The target was the eIF-4F 25 kDa subunit from Ditrysia.

Target sequence: MLLPSELRQGQDYAVFKQGVRPMWEDSNNVSGGRWVIMAENLHHLNAIWLDIVLLLIGENFENMDMISGVIVNVRFRSKVVIWTTNKSREENIKIAKKVKNTIAIRRKFDFQAHNASKILFSL

Starting minibinder sequence: MSEYLKIPDGFVIVMSDPKDPPQLSALILLKRENGKIKATTLVKPNPDKPASDEEIEEAKEVINSFAELLKEKAKELKGIELEVIKN

Backbone model:
Amino acid sequence: MLLPSELRQGQDYAVFKQGVRPMWEDSNNVSGGRWVIMAENLHHLNAIWLDIVLLLIGENFENMDMISGVIVNVRFRSKVVIWTTNKSREENIKIAKKVKNTIAIRRKFDFQAHNASKILFSL
Amino acid sequence: MSEYLKIPDGFVIVMSDPKDPPQLSALILLKRENGKIKATTLVKPNPDKPASDEEIEEAKEVINSFAELLKEKAKELKGIELEVIKN
């Protein structure tokens, strides 16, 4: 079974809607942010990745238009990142709640603006 | 200003941490067409972090195999037909 844990360190996996530009300077992204989910281990990383991708394909988040895509960074501490087109606390919390209701994740999800490390809010 | 990993027209790559750009990105692009979802696979190397031909080919095998797993799971768990287009 070929999953994110099978990429080499320093590589990314990404699933994105066609036509979305992955530039934070793009007009669709400049007002947006990202949910950052730290993986506890490789099994956790693979489970998170598959379930979020299935949510993107099969189950509509309430506001699918605000979800650009999902990335896995395969690093020493791997993470799953969900890109959104706005920084609204209320709307982004709905996304994180949908993920948490689908996946048993005990770690906090941190929301950050693109190209920034400051945490705007968490769930 | 941070540098971003760029993809040719019609492809999307996401740089979630500009201070830690990837060596390559293995991508699936989703497009809804005619009641189906098309999933196009591709690998985009970072020109600033050269990957070998072997590393690129391995990443293609990984993303293509994941796309086929996703097709199977989407049909099984969601009743959704997914068309995989490999590059």

All structures and changes in binding described here were computed by a model, and none was measured.

## Mutant 1: position 78

The mutant with K to Y at binder position 78 had higher predicted affinity than the starting design, the first baseline. In the binder's second helix, K78 had rested against target G58. Tyrosine also reached target L54 and I57 and hydrogen-bonded to N60 and the L54 backbone, suggesting that a ring tipped with a hydroxyl suited this partly nonpolar site. The mutant became the baseline.

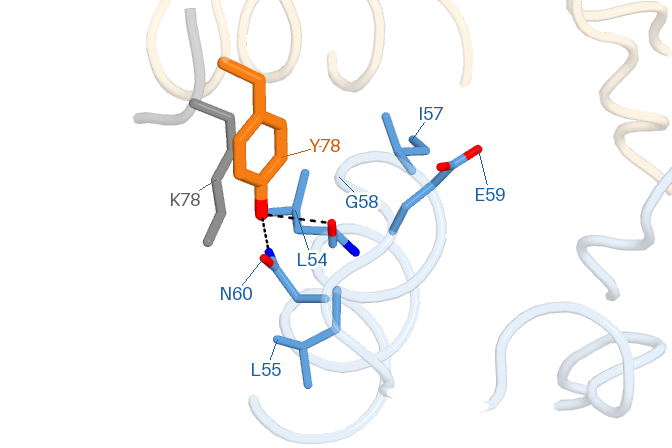
K to Y at position 78 beside target L54, I57, G58 and N60, with the old side chain gray, the new one orange and target residues blue. Dashes in these pictures mark polar contacts in a single prediction; the discussion ignores those that don't recur across predictions.

## Mutant 2: positions 28, 55 and 80

Given I to R at position 28, E to L at position 55 and I to L at position 80, the binder was expected to bind far worse, and the baseline stood. The mutant could not be placed reliably on the target. Binder I28 had paired with the backbone of target A14 and F16 and lain against V15, while binder E55 had touched target R8 and binder I80 had grazed target I57. A charge beside V15 may have disrupted the strand pairing, although the three effects were not separated.

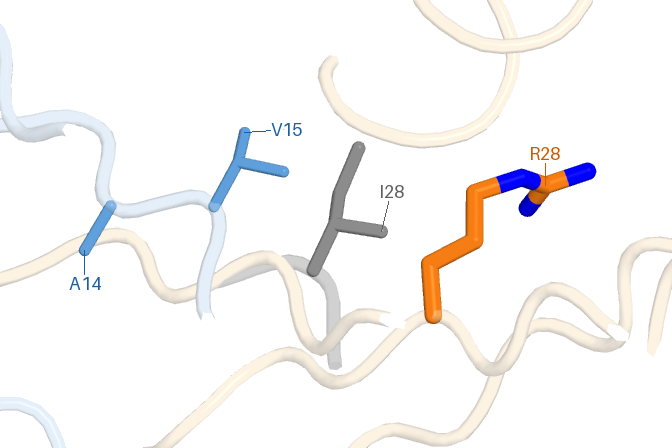
I to R at position 28, with target A14 and V15.

## Mutant 3: position 24

The predicted result of L to P at position 24 was much poorer binding, and it was not kept. Leucine had contacted target Q11 and paired with the D12 backbone, whereas proline scarcely reached D12. The binder shifted and lost hydrogen bonds to target N73 and R75. Proline lacks an amide hydrogen and constrains the backbone, which probably made it unsuitable for this strand.

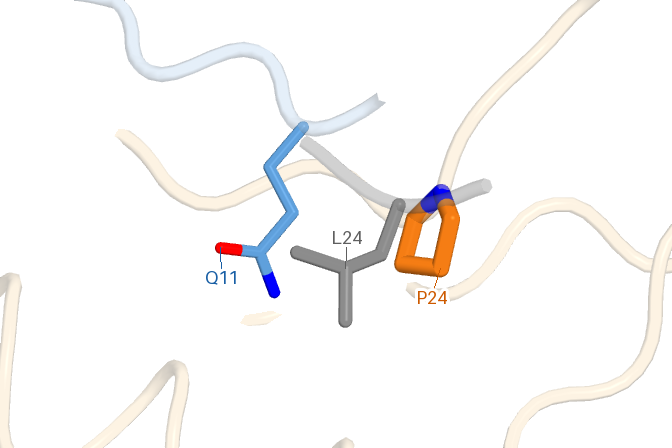
L to P at position 24, with target Q11.

## Mutant 4: position 28

With I to V at position 28, the modelled grip on the target neither tightened nor loosened appreciably, and isoleucine stayed. Valine preserved the backbone bonds to target A14 and F16 and the contact with V15, so a smaller branched side chain appeared sufficient.

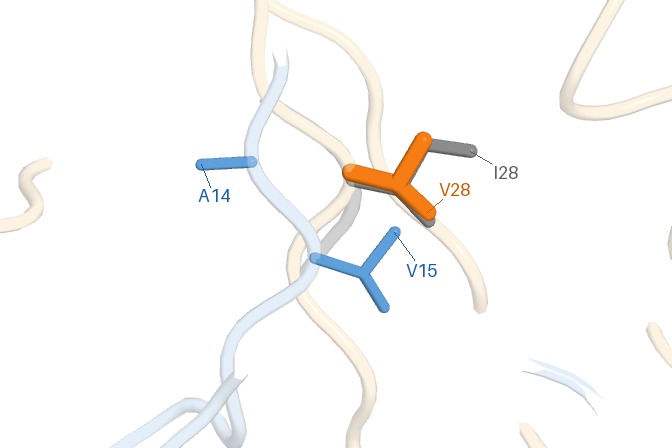
I to V at position 28, with target A14 and V15.

## Mutant 5: position 14

With V to L at position 14, predicted binding went up, and the substitution was carried forward. In the binder's first helix, valine had touched target F16, I71 and W83, while leucine lay against target M23 and W24. The longer side chain may have fitted this nonpolar surface better, even though binder S16 lost its hydrogen bonds to target R34 and N73.

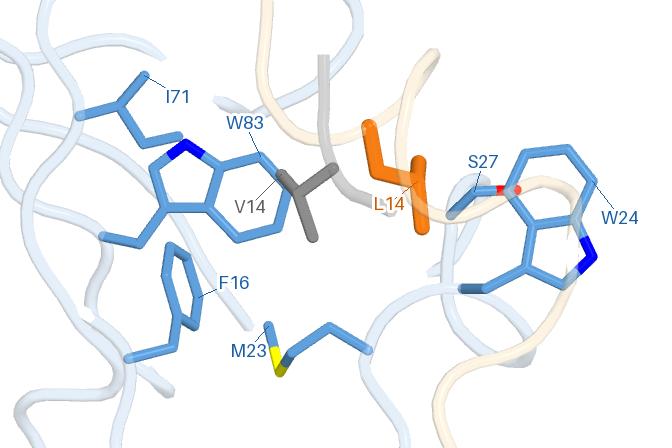
V to L at position 14, among target F16, M23, W24, I71 and W83.

## Mutant 6: position 24

Once L to I at position 24 was introduced, the computed interaction weakened, so the baseline was retained. Isoleucine made the same contacts as leucine with target Q11 and D12. Elsewhere, binder L14 lost touch with target W24, but nothing at the substituted site explained the decline.

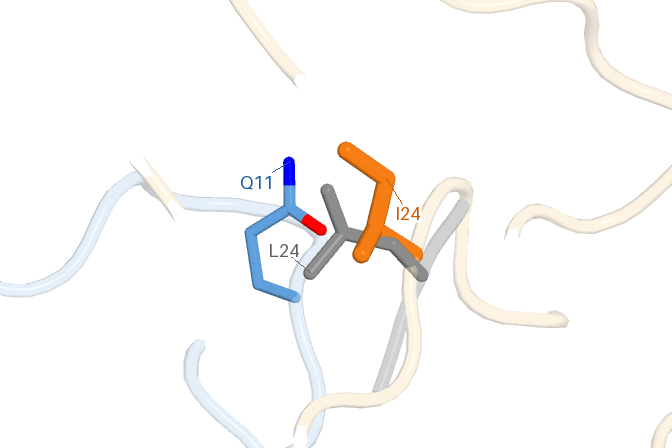
L to I at position 24, with target Q11.

## Mutant 7: positions 13, 24 and 26

The mutant combining I to R at position 13, L to I at position 24 and A to S at position 26 had higher predicted affinity and became the baseline. Binder I13 had only brushed target W24, and arginine found no lasting partner. Positions 24 and 26 kept their backbone pairing and their contacts with target Q11 and Y13. Binder D20 and L70 gained packing against target R75 and L54, respectively, while binder L14 left target W24 and binder Q23 lost its hydrogen bond to target Q11.

Since isoleucine at position 24 had been unfavorable alone, the gain presumably involved one or both of the other substitutions, but neither was tested by itself.

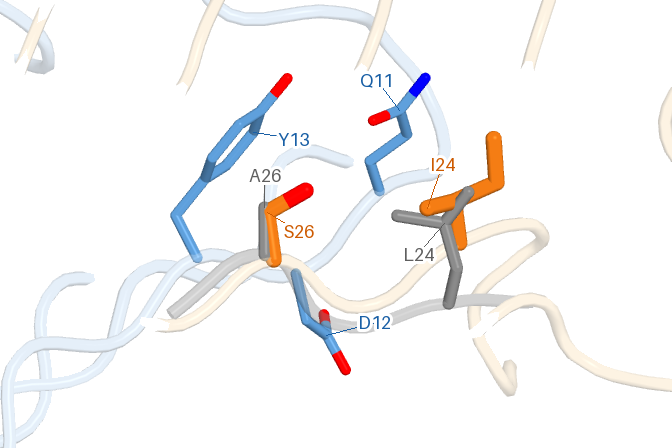
A to S at position 26 and L to I at position 24, with target Q11, D12 and Y13.

## Mutant 8: position 62

Given V to I at position 62, the binder was expected to bind much as before, and valine was retained. Isoleucine, in the second helix, kept the contact with target Y13 and also reached R8, without evident benefit.

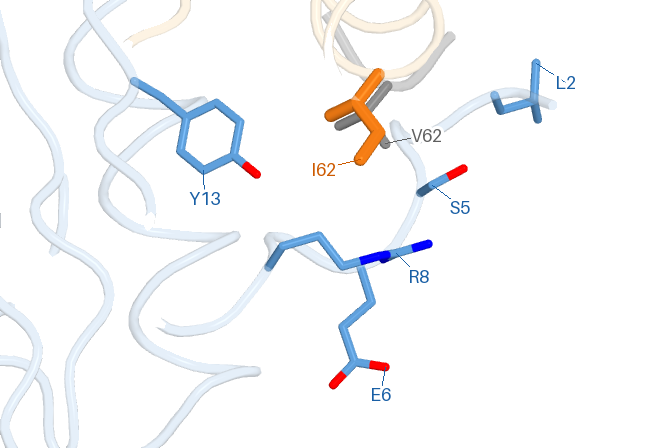
V to I at position 62, near target R8 and Y13.

## Mutant 9: position 23

On balance, Q to S at position 23 left predicted binding unaffected and was not adopted. Both residues paired with target G10 through the main chain. Serine added a hydrogen bond to the G10 backbone, which in a loop may merely have replaced one with water.

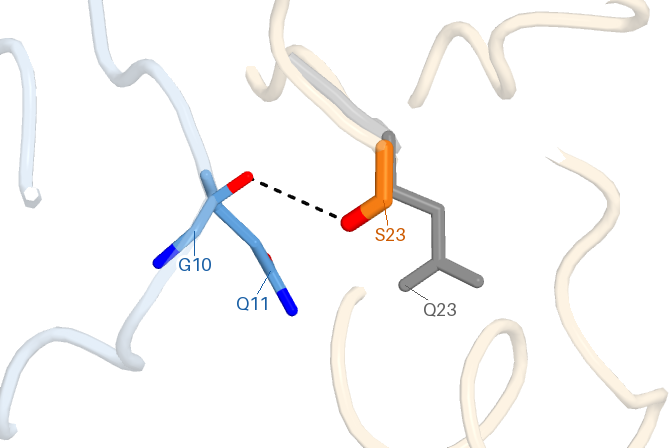
Q to S at position 23, with target G10 and Q11.

## Mutant 10: positions 14, 66 and 69

With L to F at position 14, F to E at position 66 and L to A at position 69, the modelled grip loosened greatly, and the set was discarded. Binder F66 and L69 had together covered target P4, W49 and L50, whereas glutamate reached only target L2 and alanine only M1. Position 14 moved from target W83 to S27 and N115. Placing a charge and a very small side chain opposite a hydrophobic patch was a plausible cause, though position 14 may also have contributed.

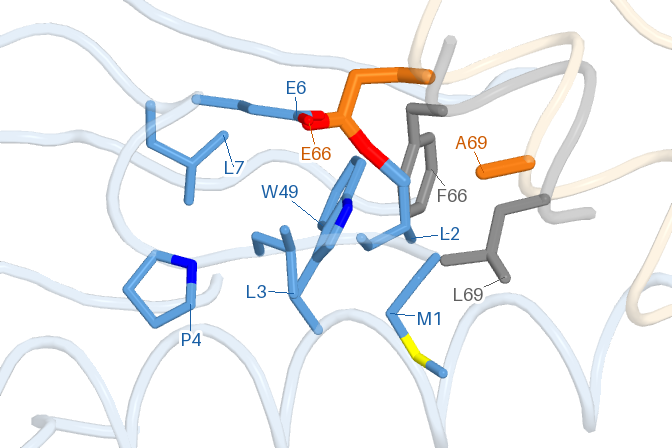
F to E at position 66 and L to A at position 69, near target M1, L2, P4 and W49.

## Mutant 11: position 5

Predicted binding stayed about level with L to S at position 5, and the baseline was unchanged. Neither residue in this binder loop made sustained contact with the target, which probably accounted for the tolerance.

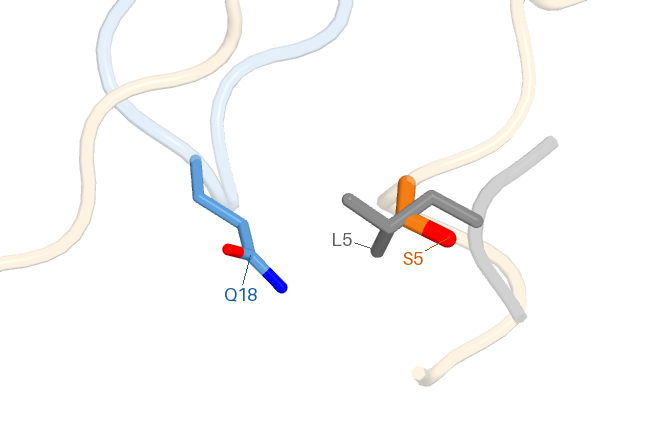
L to S at position 5, with target Q18.

## Mutant 12: position 58

Once E to K at position 58 was introduced, the computed interaction persisted essentially unaltered, and glutamate was kept. Binder E58 had formed a salt bridge with target R8. Lysine brought a like charge close to R8 but bridged to target E6, so the effects may have offset each other.

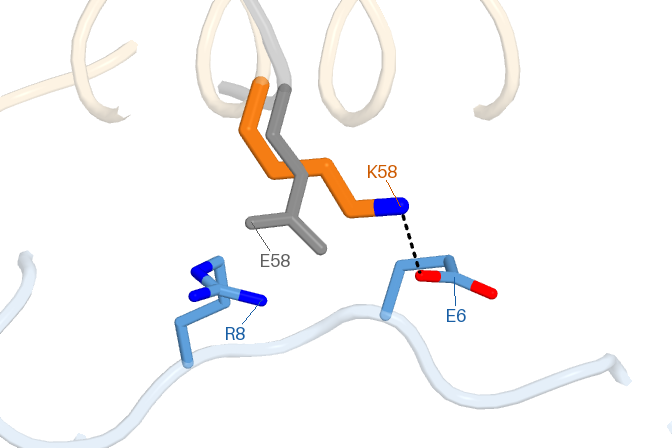
E to K at position 58, with target E6 and R8.

## Mutant 13: positions 15, 24 and 30

The mutant with M to V at position 15, I to T at position 24 and L to N at position 30 had far lower predicted affinity and was set aside. No dependable bound arrangement emerged. In the baseline, binder M15 had lain against target A14 and I71, binder I24 against target Q11, and binder L30 against target V15. Shorter or more polar side chains may have stripped nonpolar support from the paired strands, but no single substitution could be blamed.

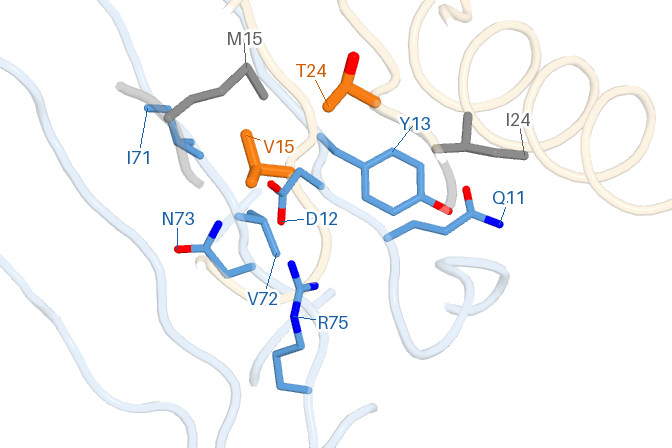
M to V at position 15 and I to T at position 24, superimposed on the baseline pose near target Q11, D12, I71 and N73.

## Mutant 14: positions 30, 32 and 45

Given L to I at position 30, R to K at position 32 and P to A at position 45, the binder was expected to bind about equally well, and none was retained. Isoleucine preserved the strand pairing and the contact with target V15, and added target L56. Lysine kept the salt bridge to target E59 but lacked arginine's hydrogen bond to the target I57 backbone. Position 45 had no stable target contact in either form.

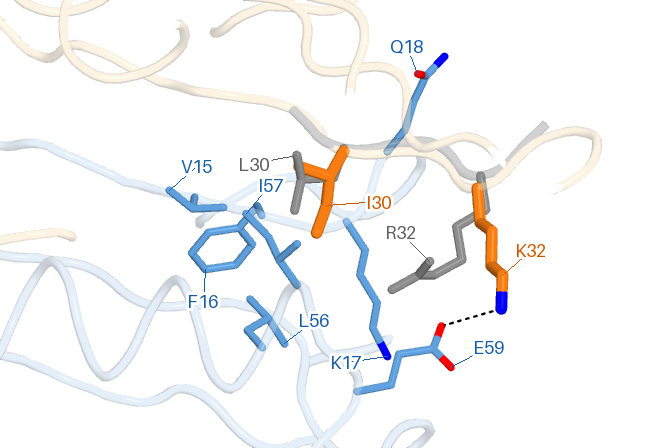
L to I at position 30 and R to K at position 32, near target V15, L56, I57 and E59.

## Mutant 15: position 58

The net prediction for E to Q at position 58 was little change in binding, and the baseline stood. Glutamine gave up the salt bridge to target R8 and gained nothing in return, suggesting that the bridge had contributed little.

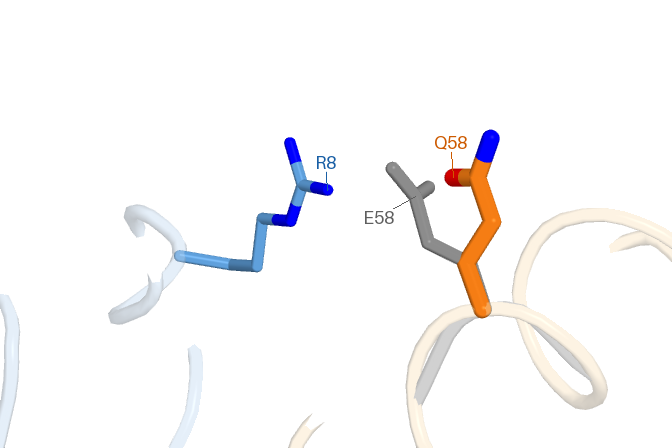
E to Q at position 58, with target R8.

## Mutant 16: position 80

The modelled grip with I to H at position 80 was comparable to that of the baseline, which was kept. Isoleucine had only skimmed target I57 and G58, while histidine hydrogen-bonded to the I57 backbone and leaned on G58. Packing lost elsewhere, at target Y13, L50 and E59, may have cancelled any gain.

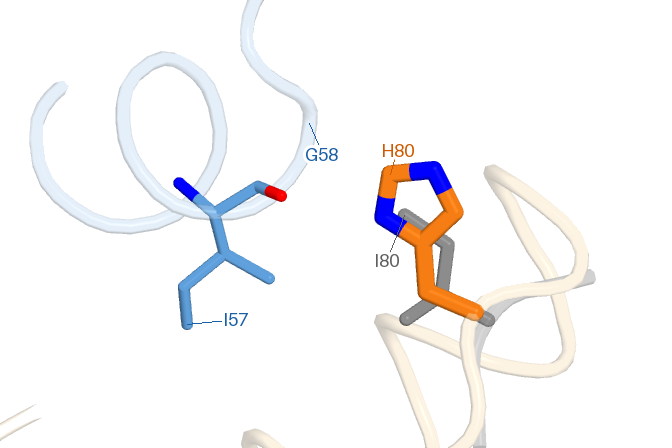
I to H at position 80, with target I57 and G58.

## Mutant 17: position 30

With L to V at position 30, predicted binding held roughly steady, and leucine remained. Valine lost the contact with target V15 but kept the backbone bonds to F16 and Q18. The pairing seemed to matter more than side-chain reach, although new contacts, such as binder I37 with target I57, may have compensated.

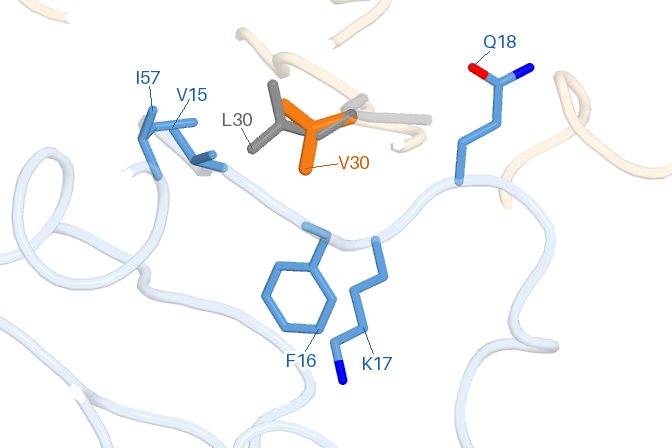
L to V at position 30, near target V15, F16 and Q18.

## Mutant 18: positions 5, 20 and 26

Once L to H at position 5, D to E at position 20 and S to N at position 26 were introduced, the computed interaction remained much the same, and the set was not adopted. Position 5 still had no regular partner. Binder E20 stayed against target R75 but lost the salt bridge, while binder N26 kept the strand pairing and added hydrogen bonds to target Q11 and D12. These changes may have been minor or mutually offsetting.

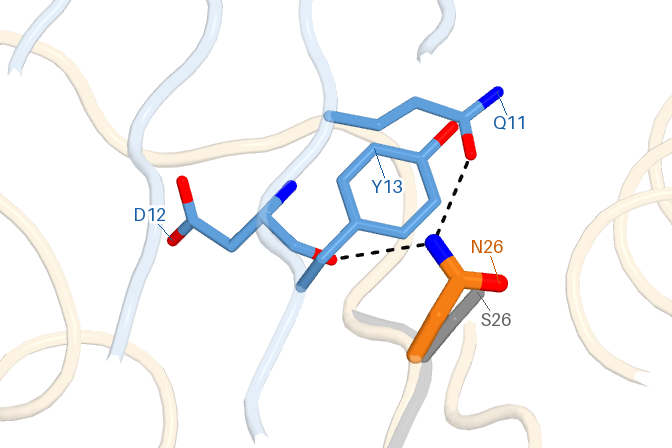
S to N at position 26, with target Q11, D12 and Y13.

## Mutant 19: position 65

The mutant with S to F at position 65 had a predicted affinity similar to the baseline's and was not kept. Serine had hardly reached target L2, whereas phenylalanine rested on target P4 and S5. Covering more of this target loop apparently added little.

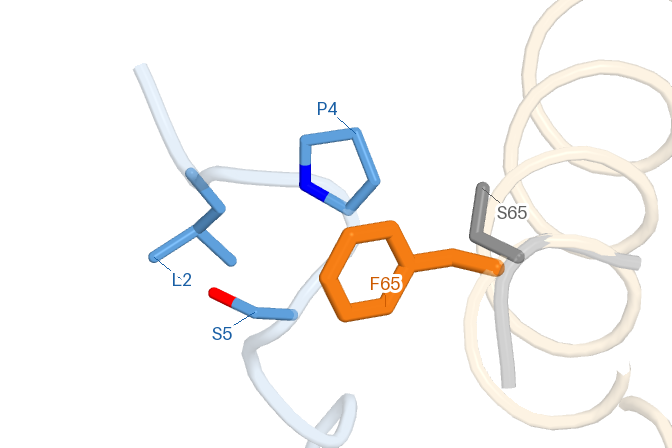
S to F at position 65, with target L2, P4 and S5.

## What the predictions favored

The best design was mutant 7, which was predicted to bind far better than the start, with a confidently modelled interface. It carried I to R at position 13, V to L at position 14, L to I at position 24, A to S at position 26 and K to Y at position 78.

Final sequence: MSEYLKIPDGFVRLMSDPKDPPQISSLILLKRENGKIKATTLVKPNPDKPASDEEIEEAKEVINSFAELLKEKAKELYGIELEVIKN

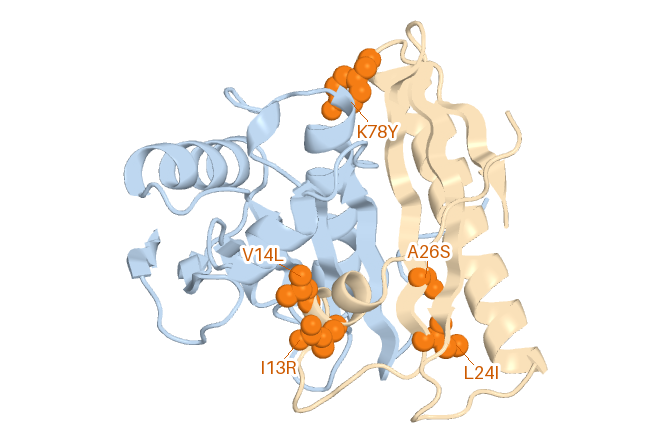
The final complex, with the target pale blue, the binder pale orange and side chains differing from the start as orange spheres.

The predictions favored a binder whose backbone at positions 23, 24, 26, 28 and 30 paired with the target from G10 to Q18. Aliphatic side chains suited positions 28 and 30, where valine sufficed, and position 26 accepted small or modest polar residues. At position 24, leucine outperformed isoleucine when compared alone, although the best design carried isoleucine.

Nonpolar contacts accompanied this strand. Binder F11, L14 and M15 covered the target surface around F16, I71 and W83, and binder F66, L69 and L70 covered the target helix from W49 to I57. Leucine at position 14 and tyrosine at position 78, which combined packing with hydrogen bonds, each improved predicted binding alone. By contrast, the charge at position 58 and added contacts at positions 23, 62, 65 and 80 made little difference.

The predictions disfavored proline at position 24. Less certainly, because the evidence came from combined substitutions, they also argued against a charge at position 28 or 66, polar residues at positions 24 and 30, and shortened side chains at positions 15 and 69.